The site on this phage XkdN-like tail assembly chaperone (TAC) from Paenibacillus mixes hydrophobic patches with charged and polar groups. A binder has to cover the greasy parts without burying a charge that has no partner, and here a 63-residue minibinder approaches that problem mainly with its first helix. Every structure and outcome below is computed, and no binding has been measured.

Target sequence: MASALQALLGASKDIKEEVNMKRLGVKFTIRPLSFEEIKRAGDQATIGDKLDDQLHNAAIIALGCVDPAFNDKSLREHYEATDSADCVIKALMPGEVTRLVGKILALSGYGKEEETIEDVKN

Starting binder: QKKRPKFPPDSEEEVFYRAKYSLYKNRLRAYKAGELPEEAEEELREFAEKYGLEEEFEEFLRQ

Modelled complex:
Amino acid sequence: MASALQALLGASKDIKEEVNMKRLGVKFTIRPLSFEEIKRAGDQATIGDKLDDQLHNAAIIALGCVDPAFNDKSLREHYEATDSADCVIKALMPGEVTRLVGKILALSGYGKEEETIEDVKN
Amino acid sequence: QKKRPKFPPDSEEEVFYRAKYSLYKNRLRAYKAGELPEEAEEELREFAEKYGLEEEFEEFLRQ
């Protein structure tokens, strides 16, 4: 008989999702982000009191995309990127970015209402 | 129509909202660029209505 305690003791937060990238013909692998990681991405993207929404999305992907790793040296050199978030911006199409961010946030448990709408309609 | 919720700074709610808002703005840009299907407009409008962003949403569409 499984109890809630036993279920939690055996649980893993090492959850990953594969996302099919049609243009590239490969699958990316994403993971959930913690509250602290999402906060850091937003803080990194805030200049003064203004949030840079493009940089925010890129920072979320740079943290949440396990494969490819956007901090990979060869990838950053290829795109002449200054860091992993810049690499995301230079490597991916805007629609690819928004789709990945949506899935990362849903996997992190932060967008259940948005996840339902997006999953059904997209 | 709803107004933008006021959340404490650095709260979980504010962190969530910032991430959702950033996604919304970038999806709106992608939609205007023809990179999202027509159905996305309804989703974007629903977000705008939920968070009191209707004026900026309609203004962006008029551009």

Each candidate applies one or more changes to the running best, initially the starting binder. Changes always refer to binder positions.

## Candidate 1: S22H + E43L

Binder Ser22, on helix 1, sits against target Asp53 and His56 and hydrogen bonds to the latter. Binder Glu43, on helix 2, has no lasting target contact. The pair is predicted to be very harmful, leaving no reliable binding pose. A histidine ring may be too bulky for the serine's polar niche, although the two changes are not separated.

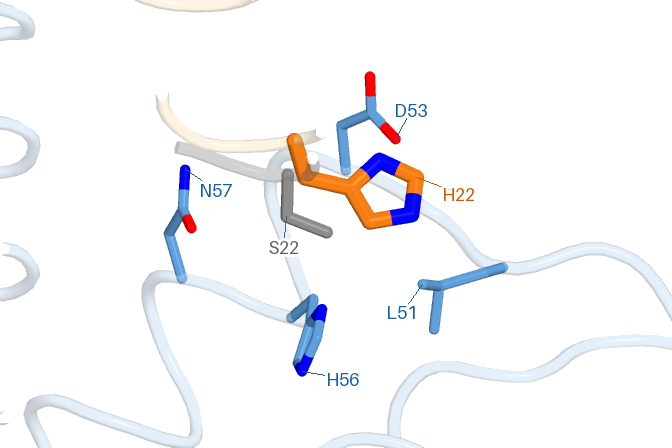
S22H with target Asp53, His56 and Asn57, showing the old side chain in gray, the new one in orange and target residues in blue. Dashes in these pictures mark polar contacts in a single prediction; the text follows the consensus of the predictions, so the two can differ.

## Candidate 2: E12I + V15E

Binder Glu12 touches target Phe35, while binder Val15 nestles among target Phe35, Ile38 and Lys39. The calculation strongly disfavors this candidate and cannot place it with confidence. My suspicion is that a carboxylate at position 15 pays too much to shed water in a largely hydrophobic spot, even with a lysine nearby.

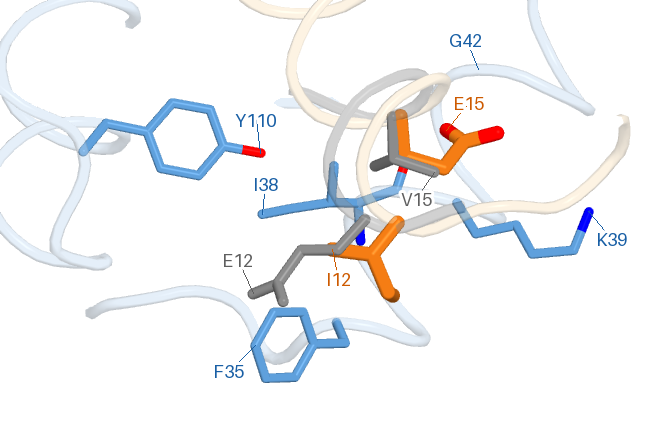
V15E and E12I with target Phe35, Ile38 and Lys39.

## Candidate 3: D10E + L23R + K50Y

Binder Asp10, in a loop, forms a salt bridge with target Lys39. Binder Leu23 rests on target Thr98 and Val101, and binder Lys50 has no regular partner. These changes are expected to hurt badly, and no dependable complex emerges. Putting a long, charged arginine on the leucine's patch is one plausible cause.

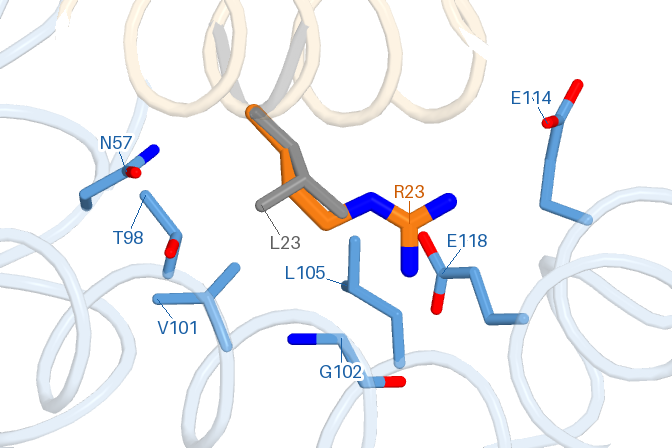
L23R laid onto the earlier design's pose, with target Thr98, Val101 and Leu105.

## Candidate 4: F16E

Binder Phe16, on helix 1, leans against target Tyr110. This single change is predicted to be very harmful. The binder no longer has a convincing pose, which suggests that position 16 supplies nonpolar packing that a charged side chain cannot replace.

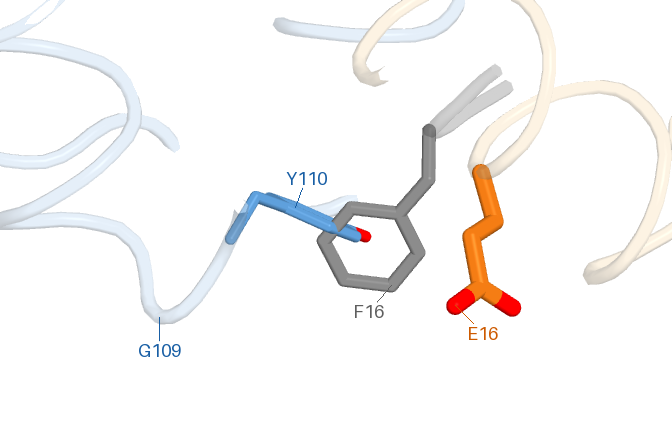
F16E with target Gly109 and Tyr110.

## Candidate 5: K25R + R27F + R29G

Late in binder helix 1, Lys25 touches target Asp53, Arg27 contacts target Thr98, and Arg29 forms a salt bridge with that same aspartate. The combination is heavily disfavored, with no trustworthy docking. Glycine removes the bridging charge and tends to loosen helices, which may contribute, but the other changes could share the blame.

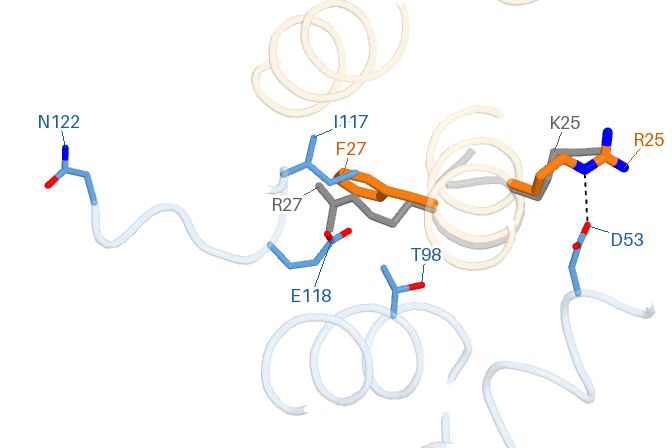
R27F and K25R with target Asp53, Thr98 and Ile117.

## Candidate 6: E12P + N26R

Binder Glu12 lies on target Phe35, and binder Asn26 hydrogen bonds to target Asn57 and the backbone of target Asp53. The pair is expected to hurt a great deal, and the binder's placement becomes uncertain. Arginine may not fit the asparagine's space, while proline could disturb the beginning of the helix.

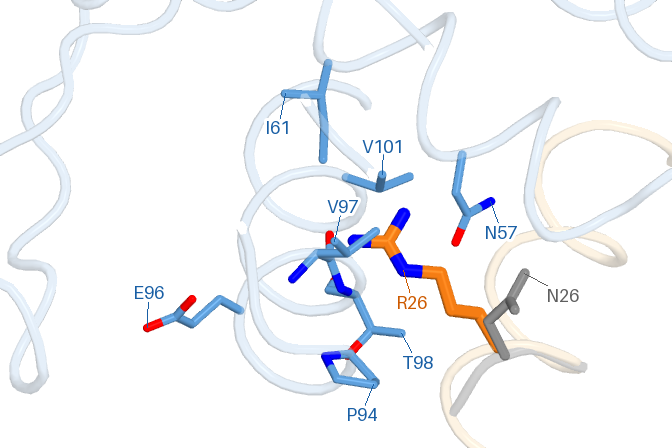
N26R overlaid on the earlier design's pose, with target Asn57, Val97 and Thr98.

## Candidate 7: D10S + S22K + L23D

On the binder, Asp10 pairs with target Lys39, Ser22 hydrogen bonds to target His56, and Leu23 covers target Thr98 and Val101. The calculation strongly disfavors the trio and finds no clear pose. Each change has a possible cost: a lost salt bridge, a crowded polar niche, and a charge against nonpolar surface.

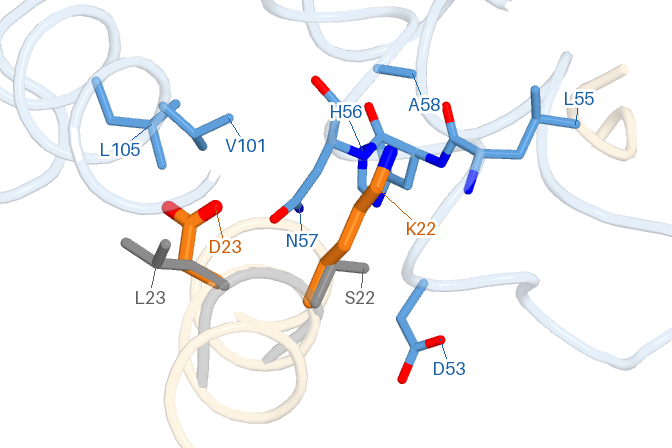
S22K and L23D laid onto the earlier design's pose, with target Asp53, His56 and Val101.

## Candidate 8: R29M

Binder Arg29 makes a salt bridge with target Asp53. Replacing it is predicted to be harmful. Methionine finds no stable contact, and although binder Ser22 gains a hydrogen bond to target Asp53, binder Glu35 loses one to the backbone of target Gly95. Methionine is long but neutral, so the positive charge is probably what counts here.

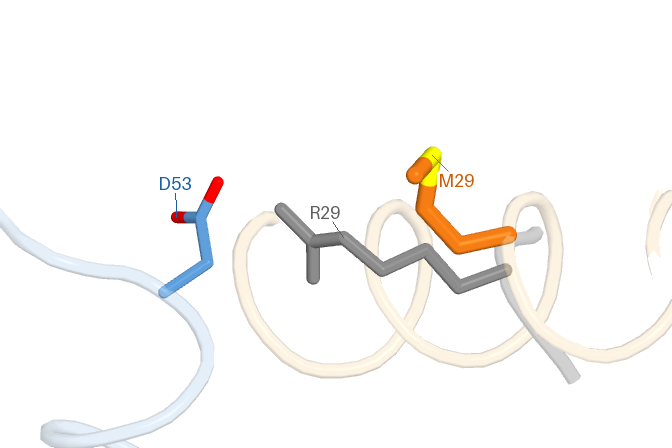
R29M with target Asp53.

## Candidate 9: F16Y + K25P

Binder Phe16 contacts target Tyr110, and binder Lys25 lies alongside target Asp53. The changes are expected to hurt severely, and no credible pose remains. Proline inside helix 1 is the likelier culprit because it cannot donate a backbone hydrogen bond, so this says little about tyrosine at position 16.

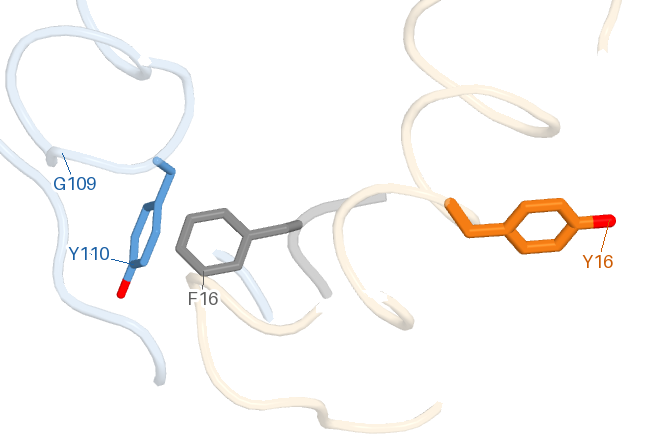
F16Y overlaid on the earlier design's pose, with target Gly109 and Tyr110.

## Candidate 10: F16I

Binder Phe16, against target Tyr110, now becomes a branched aliphatic residue. This is predicted to be helpful, and F16I enters the running best. Isoleucine keeps the tyrosine contact and also reaches target Ile38, suggesting that nonpolar shape matters more than an aromatic ring. Elsewhere, binder Ala30 meets target Pro94, while binder Asn26 loses its hydrogen bond to target Asn57.

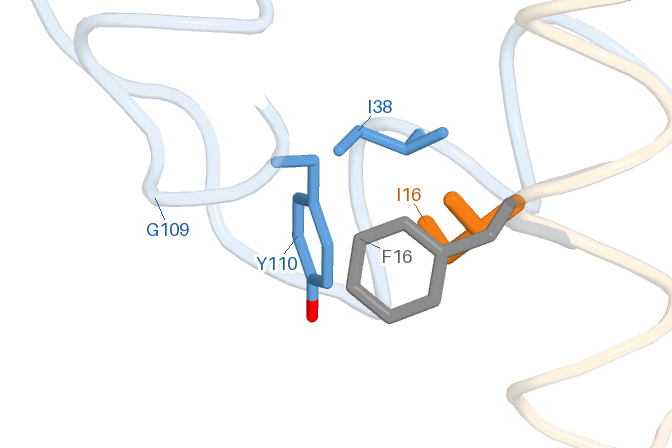
F16I with target Ile38, Gly109 and Tyr110.

## Candidate 11: E12D + R18D

Binder Glu12 now touches target Phe35 and hydrogen bonds to target Tyr110. Binder Arg18 lies over target Gly42 and Leu51, bonds to the backbone of target Lys39, and pairs with target Asp43. The candidate is strongly disfavored. It docks differently, with binder Asp12 against target Thr98, Arg99 and Gly102, and binder Asp18 only grazing target residues 110 to 112. Repulsion from target Asp43 may help drive the move.

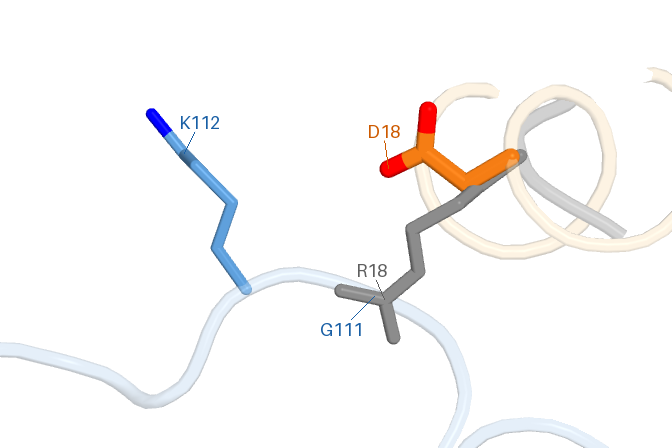
R18D with the old binder laid onto the new pose, showing target Gly111 and Lys112.

## Candidate 12: N26D + A30R

Binder Asn26 only brushes target Asn57 and Thr98, and binder Ala30 sits on target Pro94. The pair is predicted to be very harmful. The aspartate hydrogen bonds to target Thr98 and the arginine meets target Gly95, but binder Glu35 loses its packing against target Pro94. Added charge or bulk may be unwelcome here, though the contacts hardly explain so large a penalty.

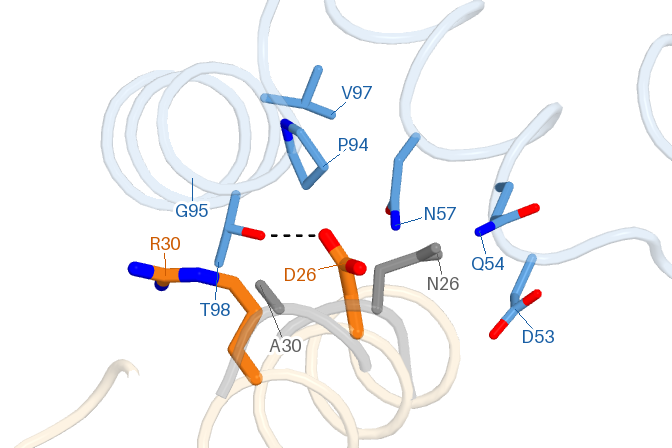
N26D and A30R with target Pro94, Gly95 and Thr98.

## Candidate 13: I16R + R18L + E35R

Binder Ile16 touches target Ile38 and Tyr110, binder Arg18 bridges to target Asp43, and the binder's loop residue Glu35 lies along target Met93, Pro94 and Gly95. Together the changes are expected to hurt greatly. In an altered pose, binder Arg16 skims target Tyr110, binder Leu18 touches target Gly42, and binder Arg35 has no consistent partner. Charge at position 16 is again a suspect, though it is not isolated.

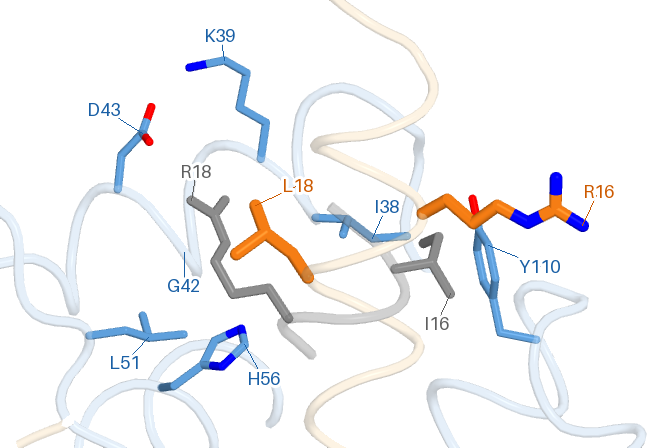
R18L and I16R with target Ile38, Gly42, Asp43 and Tyr110.

## Candidate 14: N26A

Binder Asn26 makes only glancing contact with target Asn57 and Thr98. Trimming it is predicted to be harmless, with no real gain, so the running best keeps asparagine. Alanine lightly touches the same residues plus target Asp53. The amide appears dispensable in this background.

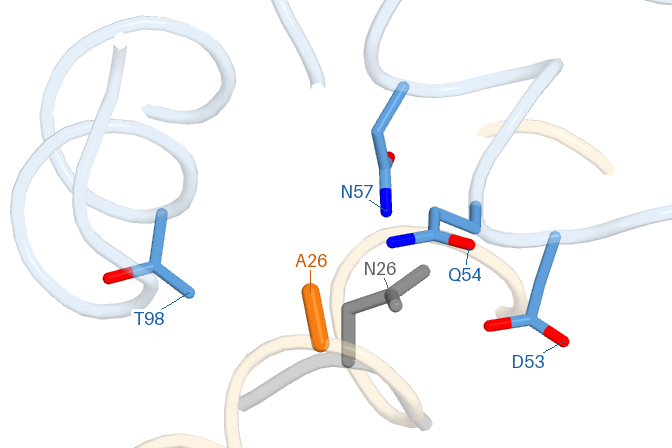
N26A with target Asp53, Asn57 and Thr98.

## Candidate 15: V15T + K20R + R27K

Binder Val15 sits among target Phe35, Ile38 and Lys39. Binder Lys20 hydrogen bonds to the backbone of target Tyr110, and binder Arg27 touches target Thr98. The calculation favors this set, and all three changes carry forward. Positions 15 and 27 keep their partners, while binder Arg20 bonds to the backbone of target Gly111 instead. Threonine probably fits because it shares valine's branched shape, but such similar contacts leave the gain unexplained.

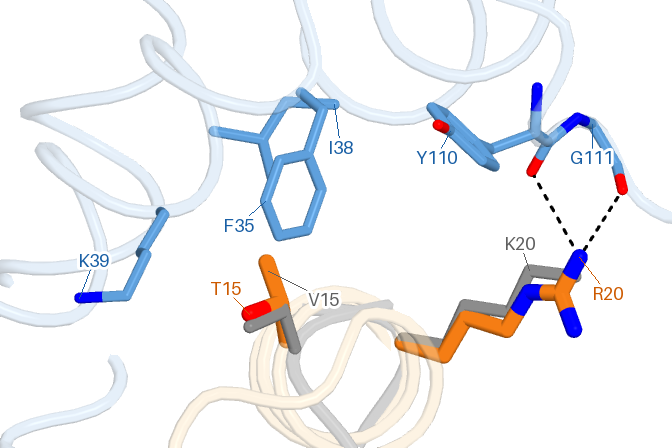
V15T and K20R with target Phe35, Ile38, Tyr110 and Gly111.

## Candidate 16: L23V

Binder Leu23 spans target Thr98 and Val101. Shortening it is predicted to be very harmful. Valine reaches only target Val101, and three other contacts vanish: binder Asn26, Ala30 and Glu35 leave target Val97, Pro94 and Met93, respectively. Leucine's reach apparently helps seat this whole end of the helix, so hydrophobicity alone is not enough.

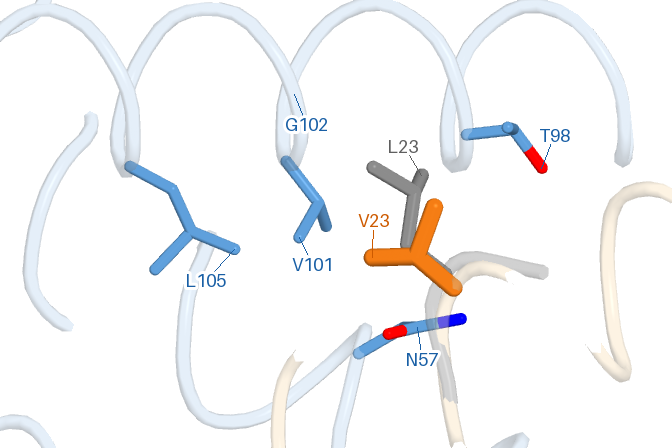
L23V with target Thr98, Val101 and Leu105.

## Candidate 17: R20H + K50R

Binder Arg20 bonds to the backbone of target Gly111, and binder Lys50, on helix 2, now touches target Glu115. The pair is expected to help, and both changes join the running best. Histidine packs against target Leu105 and Glu113 and hydrogen bonds to the backbone of target Tyr110. The new arginine forms salt bridges with target Glu113 and Glu114.

Binder Phe7 also gains target Ile117, while binder Glu12 and Ile16 gain target Thr116. Broader coverage of the target's acidic C-terminal stretch is a likely reason, although neither change can be credited alone.

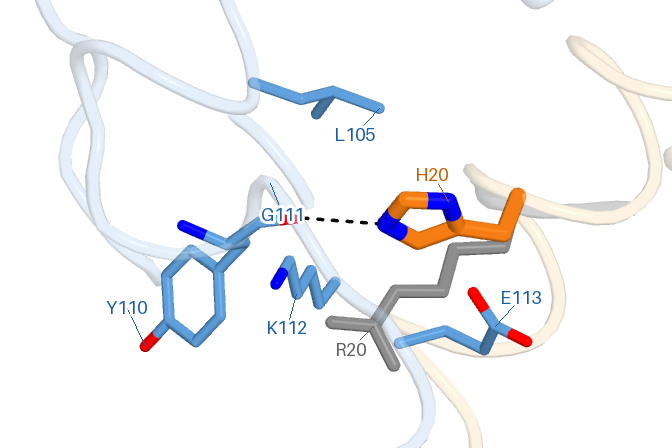
R20H with target Leu105, Tyr110 and Glu113.

## Candidate 18: F7Y + E12K + R18L

Binder Phe7 rests on target Ile117, and binder Glu12 contacts target Phe35, Tyr110 and Thr116. Binder Arg18 engages target Lys39, Gly42, Asp43 and Leu51. The set is predicted to be harmless but no improvement, and is not kept. Tyrosine retains target Ile117, lysine touches target Phe35 and Val120, and leucine holds only target Leu51. Binder Asp10 also ends up near the like charge of target Asp43. The polar bonds at positions 12 and 18 therefore seem expendable, unless the changes offset one another.

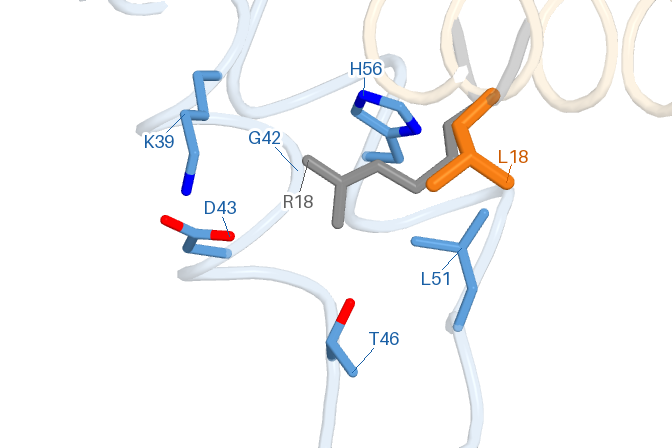
R18L with target Gly42, Asp43 and Leu51.

## What this target wants

The overall best is candidate 17, carrying V15T + F16I + K20H + R27K + K50R. The calculation favors it by a wide margin over the start and models its interface with confidence.

Final binder: QKKRPKFPPDSEEETIYRAHYSLYKNKLRAYKAGELPEEAEEELREFAERYGLEEEFEEFLRQ

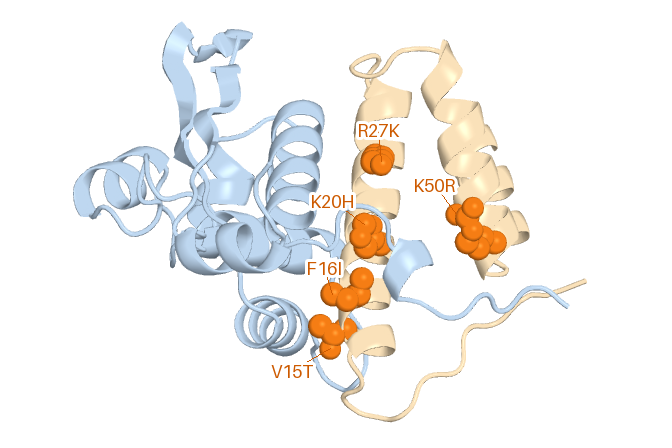
The final complex, with the target in pale blue, the binder in pale orange and side chains that differ from the start as orange spheres.

The predictions favor an unbroken first helix with two hydrophobic anchors. Binder position 16 does best with isoleucine against target Tyr110, and position 23 prefers leucine's reach across target Thr98 and Val101. Binder Arg29 adds a positive charge facing target Asp53. These three preferences have the firmest support, since each rests on single changes.

Combined changes suggest valine or threonine at binder position 15 beside target Phe35 and Ile38, a small polar residue at 22 beside target His56, and a small one at 30 against target Pro94. Binder His20 and Arg50 are favored as a pair, engaging target Leu105, Tyr110, Glu113 and Glu114. Binder position 26 accepts neutral asparagine or alanine, while 12 and 18 appear to allow some variety.

The calculation argues most directly against putting glutamate at binder position 16, shortening Leu23 or neutralizing Arg29. With less certainty, it also discourages any charge at 15, 16, 23 or 26, bulk at 22 or 30, an acid at 18 facing target Asp43, and proline or glycine within the binding helix.